# Reading a nanobody interface with RsbS, swap by swap

The starting design is a nanobody (VHH) set against a patch of loops and helices on RsbS, a negative regulator of sigma-B from Actinomycetes.

Target sequence: MVEVGGVLVATLGDELDDAEALAFQHDVAARVVRERVRGVLLDISALEVVDSFISKVIGDTASVVRVLGARVAVVGMRPAVAITLVELGLPLAGVTTALTLDHGMRALTRPGDGAGLPPVGDGAARGPGTP

Starting design: QVQLQESGGGLVQAGGSLRLSCAASGTISNIERMGWYRQAPGKEREFVATIRVSGGKDYADSVKGRFTISRDNAKNTVYLQMNSLKPEDTAVYYCAVNLNYRSPSDDAWDYWGQGTQVTVSS

Here is the predicted structure of the unmutated complex.
């Protein structure tokens, strides 16, 4: 995990065992508190296949970060993974998503981004996200 | 109804290798988790390895570094490559599957195979 400008970039590896996946969640939460980061980018670009367990780990990690008072966005999701999440009924509702790390970083560092606000017309197209 | 059939067991000398297979058949839309357990005579059934459809693998400490679990999702088949076999590995090996999500602490399984004998001679 790497911190850039008060934002923690955490990469979820592919094919994690159960202990590694739960350790990732714990490690992200610990870094948020220790480093007092204002945001977390959950980079899932390494994932080729997800299941209900990994999907829950992603969603729960995002929720823990929000409960700790930091912003969070999921970035780098592959199309096959997105399709699987929808099929599992786990589309990461309420979690901000972005196509690239750069878009995610901008979403986390932009003042005034929040759920229920009108779309910001800054010329960038972004997917729906609900912090 | 899901049916599981193990194969690939047999007799092997210590230090040798075997590869077990377990094919799942029946009405199957998804198998979230597949695993291997073993039972030696007079002992309780014990955990060997599990693999999730996402590819995450877990092993018992006694087999780490010697056994490798893998799965072919298209064939609904799980494999156990067993290397550096020891007489203590002698047991009936069972495969098991879950069709739905189970937490890491949940050791309940939806379906079990009939078992295949592995015998490791010294």
């Amino acid at each position: 995990m790497v911190e850039v400008g008060g934002v923690l970039v955490a990469t979820l590896g592919d094919e994690l065992d159960d202990a590694e996946a739960l350790a990732f969640q714990h490690d992200v939460a610990a870094r948020v508190v220790r480093e007092r980061v204002r945001g977390v980018l959950l980079d899932i670009s390494a994932l080729e296949v997800v299941d209900s367990f990994i999907s829950k780990v992603i969603g729960d990690t995002a929720s823990v970060v929000r409960v700790l008072g930091a912003r969070v966005a999921v970035v780098g999701m592959r199309p096959a993974v997105a399709i699987t999440l929808v099929e599992l009924g786990l589309p990461l509702a309420g979690v901000t998503t972005a196509l690239t790390l750069d878009h995610g970083m901008r979403a986390l560092t932009r003042p005034g981004d929040g759920a229920g606000l009108p779309p910001v017309g800054d010329g960038a197209a972004r997917g729906p996200g609900t912090p | 109804q899901v049916q599981l059939q193990e194969s690939g067991g047999g007799l092997v000398q210590a230090g040798g290798s075997l590869r077990l297979s377990c094919a799942a058949s029946g009405t199957i839309s998804n198998i979230e988790r597949m695993g291997w357990y073993r039972q030696a005579p007079g002992k309780e059934r014990e955990f060997v390895a599990t693999i999730r459809v996402s590819g995450g693998k877990d092993y018992a400490d006694s087999v780490k570094g010697r056994f490798t679990i893998s799965r072919d999702n298209a064939k609904n088949t799980v494999y156990l490559q067993m290397n550096s076999l020891k007489p203590e590995d002698t047991a009936v090996y069972y495969c098991a599957v879950n069709l739905n999500y189970r937490s890491p602490s949940d050791d309940a399984w939806d379906y079990w195979g009939q078992g295949t004998q592995v015998t490791v001679s010294s």

Every structure and outcome here is computed, with no binding experiment behind it. Residues are numbered sequentially along each chain, not by an antibody scheme.

In the binder's CDR2, R52 forms a salt bridge with target D18 and lies against target D51 and F53. Binder V53 and S54 also meet target D51, K57 pairs with target E15, and D58 sits near the like charges of target D17 and D18. In CDR1, E32 hydrogen-bonds to target S52. In CDR3, Y101 and P104 rest against target F53.

## R52->E + G55->Y

Following these swaps, how does the binder compare with the starting design?

Prediction: It binds far worse. The mutant has no reliable placement on the target. Glutamate puts a negative charge where R52 paired with target D18, a plausible cause, though tyrosine also adds bulk near target E15.

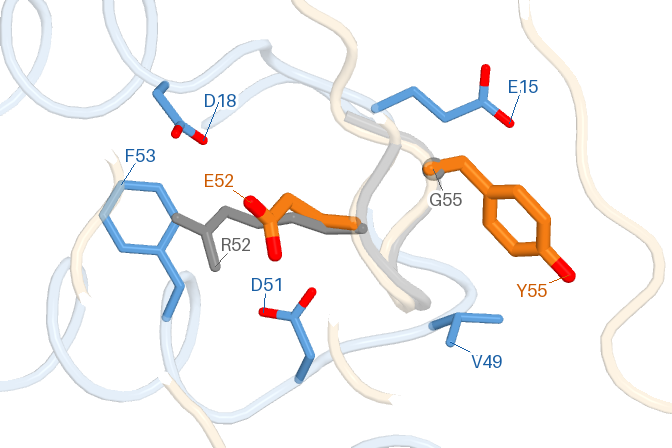
R52->E + G55->Y laid onto the earlier pose, with old side chains gray, new ones orange, and target residues, including E15, D18 and D51, blue. The close-ups each come from a single predicted structure, whose polar contacts are dashed; the text counts only contacts that most of the models share.

## S54->D + D58->E + Y101->F + P104->T

Evaluate this mutant: better binder, worse binder, or equivalent?

Prediction: A much worse binder. No dependable complex emerges. S54 hydrogen-bonded to target D51, so an aspartate there may be repelled, but the four swaps cannot be separated.

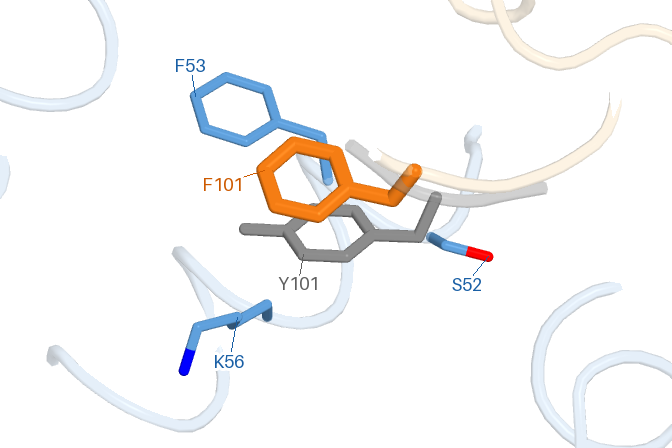
Y101->F laid onto the earlier pose, beside target S52, F53 and K56.

## N30->R + Y101->H

What does this pair do to affinity?

Prediction: It raises it, and the mutant becomes the running best. N30 had no lasting contact, whereas R30 hydrogen-bonds to the backbone of target V50. H101 only grazes target S52 and F53, which tyrosine covered.

Meanwhile, binder R52 gains a salt bridge to target D51, a hydrogen bond to the backbone of target L16 and contact with target I54. Binder E32 no longer crowds the charge of target D51, though K57 loses its salt bridge. The benefit may come partly from this rearrangement.

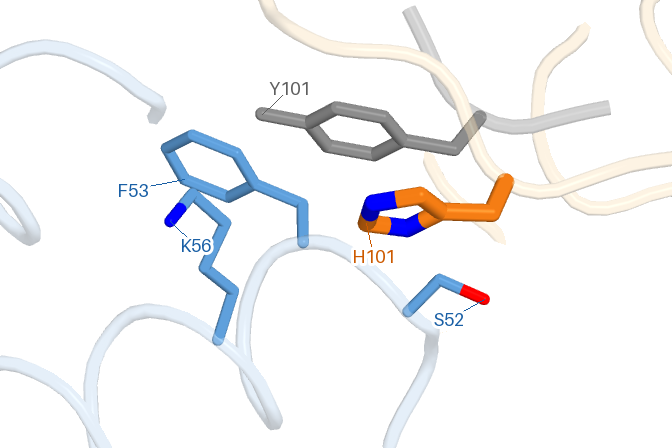
Y101->H beside target S52, F53 and K56.

## D58->N + R102->N + S103->G + S105->W

Do these swaps improve recognition of the target?

Prediction: Yes, recognition improves, and all four carry forward. Neutral N58 removes a negative charge beside target D17 and D18, and hydrogen-bonds to the latter's side chain and backbone. This seems the likeliest explanation, since the three CDR3 positions make little or no contact at this stage.

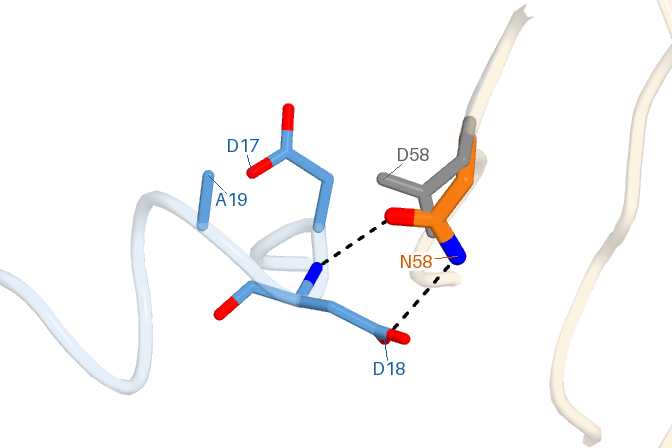
D58->N beside target D17, D18 and A19.

## R30->G + R52->Y

Would you keep this mutant or drop it?

Prediction: Drop it; binding suffers badly. The binder finds no convincing position. Glycine cannot reach target V50 as R30 did, and tyrosine cannot replace the salt bridges from R52 to target D18 and D51. Either loss could matter.

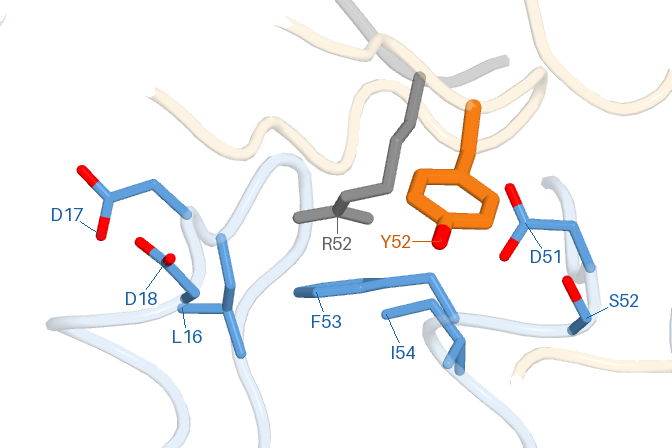
R52->Y among target L16, D18, D51, F53 and I54.

## N58->D + P104->L

How does this mutant compare with the running best?

Prediction: It binds worse. D58 gives up the hydrogen bonds to target D18 and restores the like-charge encounter, while binder E32 again sits near the charge of target D51. Position 104 has no lasting contact in either design, which points toward the acid at 58.

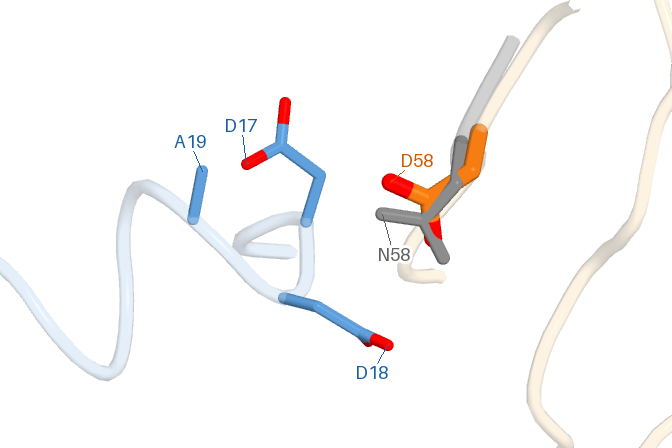
N58->D beside target D17, D18 and A19.

## H101->Y

Is this a better binder, a worse binder, or equivalent?

Prediction: A better binder, and the new running best. Where histidine only skimmed the surface, tyrosine lies against target D18 and F53, hydrogen-bonds to the former and makes a backbone-to-backbone hydrogen bond with the latter. Binder P104 gains contact with target L22, although S54 loses its backbone bond to target D51. The larger ring appears to fit better, suggesting that the earlier N30->R + Y101->H mutant advanced despite its histidine.

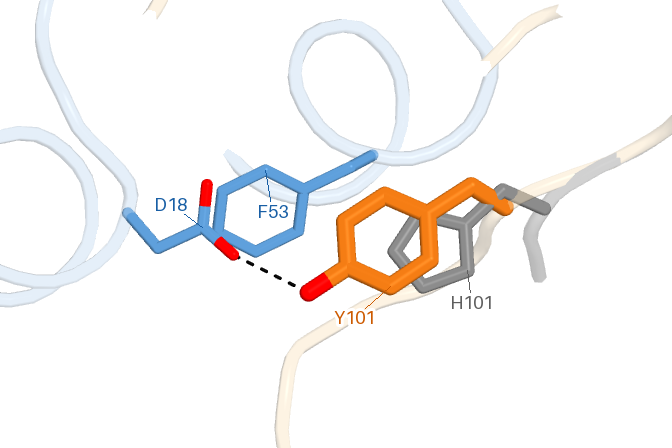
H101->Y beside target D18 and F53.

## V53->F + G56->D

What happens to affinity with these swaps?

Prediction: It falls sharply. No trustworthy arrangement is found. Phenylalanine may be too large for valine's place against target V49 and D51, and aspartate brings bulk and negative charge toward target E15 and D17.

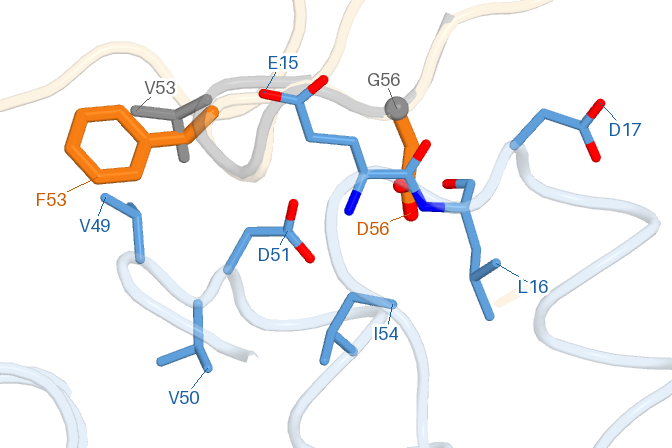
V53->F + G56->D laid onto the earlier pose, near target E15, D17, V49 and D51.

## Y101->F

Does this swap confer improved recognition?

Prediction: No; recognition is about the same, and Y101 stays. Phenylalanine loses the hydrogen bond to target D18 but retains the packing and the backbone bond with target F53. The ring therefore seems to matter more than its hydroxyl.

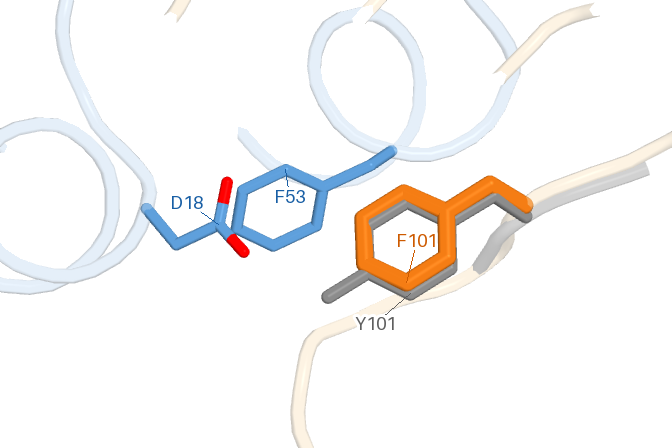
Y101->F beside target D18 and F53.

## R30->Q + V53->R + N58->Q + W105->F

Should this mutant be kept or dropped?

Prediction: Drop it; binding suffers. Q30 loses the bond to target V50, R53 only brushes the surface valine sat on, and Q58 touches target D18 without hydrogen-bonding. W105, which in the running best now lies against target L22, F53 and K56, gives way to a phenylalanine with no lasting contact. Bonds regained by binder S54 and K57 apparently cannot compensate.

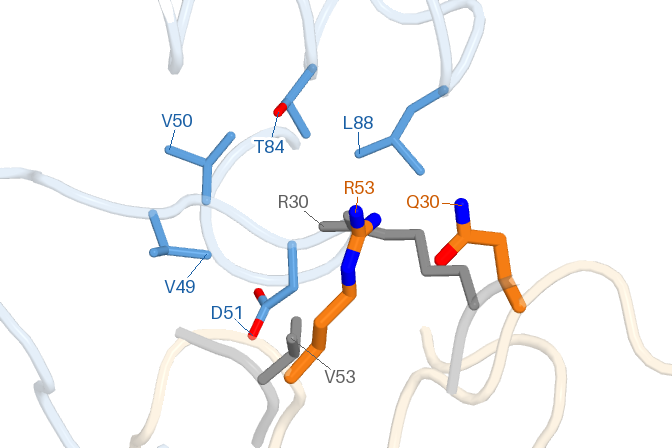
R30->Q + V53->R near target V49, V50, D51, T84 and L88.

## R30->H + V53->I + G56->A + N58->S

After these swaps, how does binding compare with the running best?

Prediction: It is far worse. Shorter side chains at 30 and 58 may fall short of target V50 and D18, while additions at 53 and 56 may crowd the interface. With no reliable complex to inspect, the cause remains open.

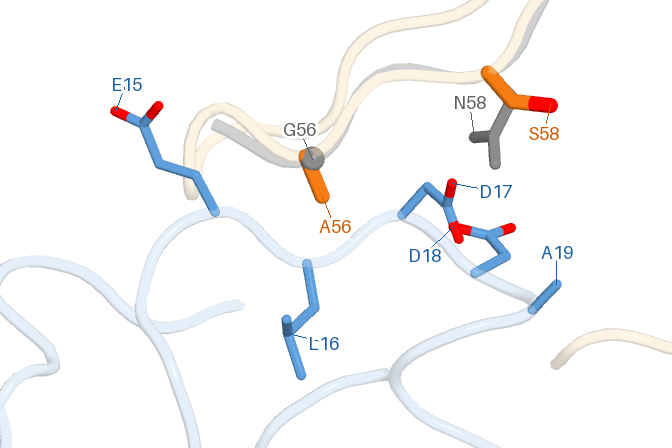
G56->A + N58->S laid onto the earlier pose, along target E15 through A19.

## R30->K + S54->Y + Y101->N + N102->G

Evaluate this combination: better, worse, or equivalent?

Prediction: A worse binder. The nanobody shifts, with K30 reaching target T84 and E87, and Y54 lying across target L47, V49, D51 and I54. However, the hydrogen bond from S54 disappears, positions 101 and 102 disengage, and R52 loses its bond to target L16 and its packing against target D51 and I54. The new contacts seem worth less than those displaced.

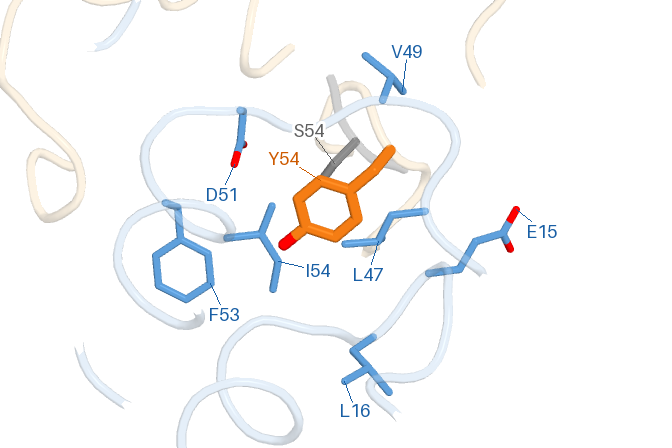
S54->Y among target L47, V49, D51 and I54.

## N102->R + W105->D

What do these swaps do to affinity?

Prediction: They leave it about the same, and are not carried forward. Either residue at 102 only skims the target. D105 gives up the contacts of tryptophan with target L22, F53 and K56, so that packing appears dispensable.

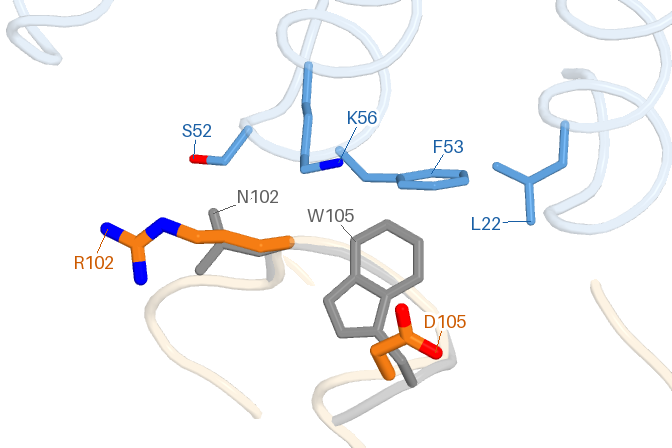
N102->R + W105->D near target L22, S52, F53 and K56.

## R52->Y

Does this swap alone improve recognition?

Prediction: No, recognition worsens greatly. Tyrosine still touches target F53 and hydrogen-bonds to target D18, but the salt bridges and the bond to target L16 vanish. Binder S54 and Y101 also lose packing. This acidic site appears to need arginine's charge and reach.

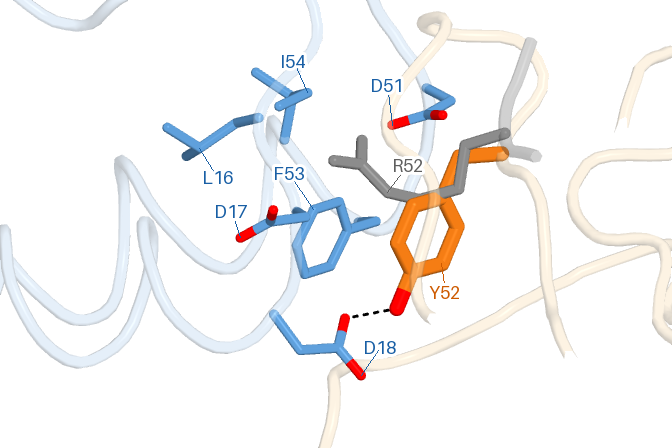
R52->Y among target L16, D18, D51, F53 and I54.

## N58->Y + P104->K

Would you keep this pair or drop it?

Prediction: Drop it; binding suffers severely. N58 bonded to target D18, and P104 nestled against target D18, L22 and F53. Neither replacement holds a contact, suggesting that compact residues fit better, though their separate costs are unknown.

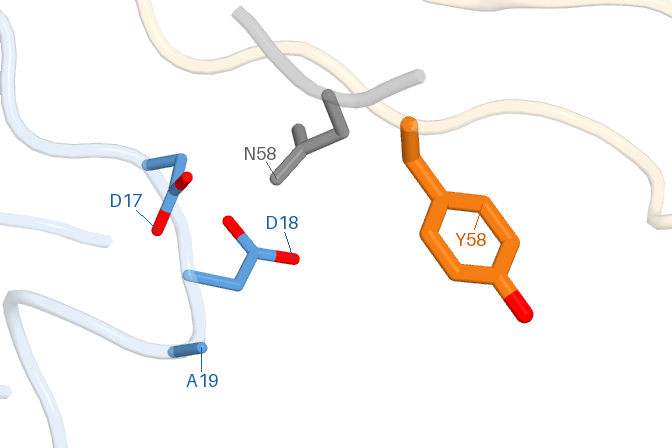
N58->Y beside target D17, D18 and A19.

## E32->R

Following this charge reversal, how does the binder compare with the running best?

Prediction: It binds far worse. The mutant has no settled placement. Arginine might seem suited to nearby target D51, but E32 hydrogen-bonds to the side chain and backbone of target S52. A longer hydrogen-bond donor probably cannot fill glutamate's role as an acceptor.

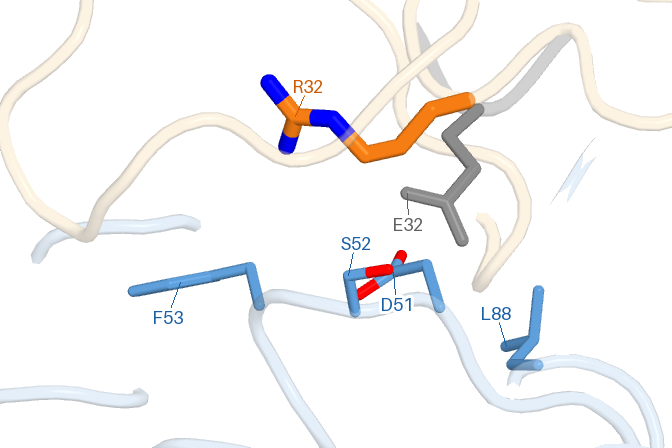
E32->R laid onto the earlier pose, near target D51, S52, F53 and L88.

## G56->W

Does this make a better binder, a worse one, or an equivalent?

Prediction: A much worse one. Glycine lay lightly along target E15, L16 and D17. Tryptophan presses against target D17, while binder R52 loses its bond to target L16 and its packing against target D51 and I54. The bulk may pry CDR2 out of position.

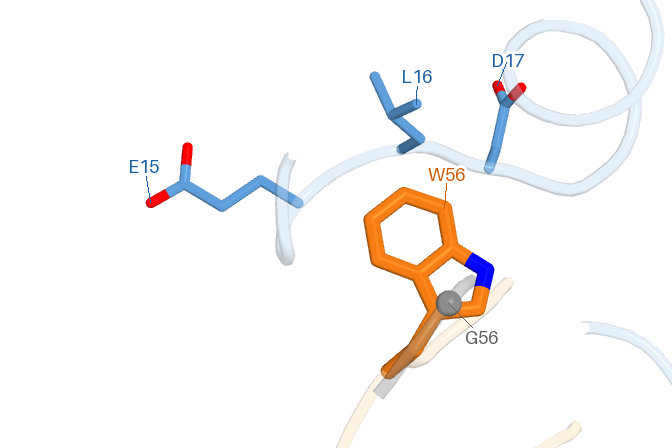
G56->W beside target E15, L16 and D17.

## S29->M + V53->A + G55->P + G56->M

How do these swaps affect affinity?

Prediction: They reduce it greatly. M29 and P55 make no lasting contact, and A53 keeps only a faint touch on target V49. M56 meets target L16 and D17, while R52 again loses its bond to target L16 and some packing. This resembles G56->W, though the other swaps may contribute.

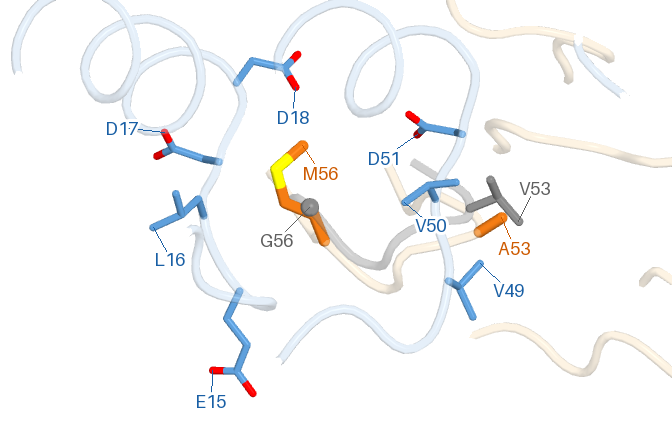
V53->A + G56->M near target L16, D17, V49 and D51.

## What RsbS wants from a binder

The best design overall is the one reached with H101->Y, predicted to bind far better than the start and modelled with a confident interface. It carries N30->R + D58->N + R102->N + S103->G + S105->W, with the original tyrosine restored at 101.

Final design: QVQLQESGGGLVQAGGSLRLSCAASGTISRIERMGWYRQAPGKEREFVATIRVSGGKNYADSVKGRFTISRDNAKNTVYLQMNSLKPEDTAVYYCAVNLNYNGPWDDAWDYWGQGTQVTVSS

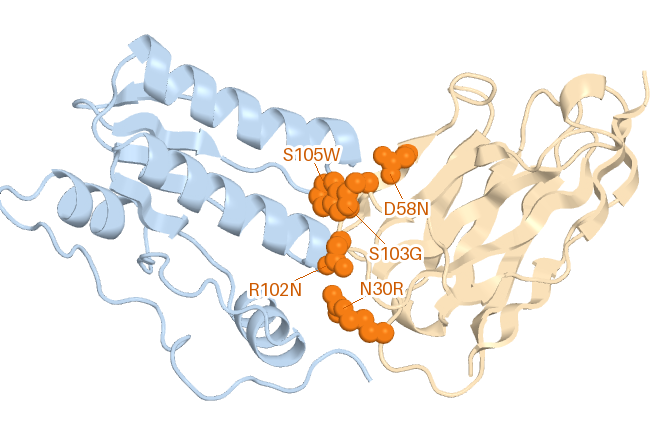
The whole final complex, with the target pale blue, the binder pale orange and side chains that differ from the start as orange spheres.

The predictions favor a binder built around R52, which bridges target D18 and D51 while lying against target F53 and I54. They also favor E32 as a hydrogen-bond partner for target S52, tyrosine or phenylalanine at 101 against target F53, and glycine at 56.

Support for other binder positions comes only from combined swaps. It points to neutral N58 beside target D18, R30 reaching the backbone of target V50, compact V53 and S54 around target D51, and P104 against target L22 and F53. Positions 102 and 105 appear tolerant.

The predictions disfavor replacing R52, reversing the charge at 32, adding bulk at 56, and placing acids in CDR2 opposite the target's acidic loops. Extra contacts did not pay when they came with a loosening of R52.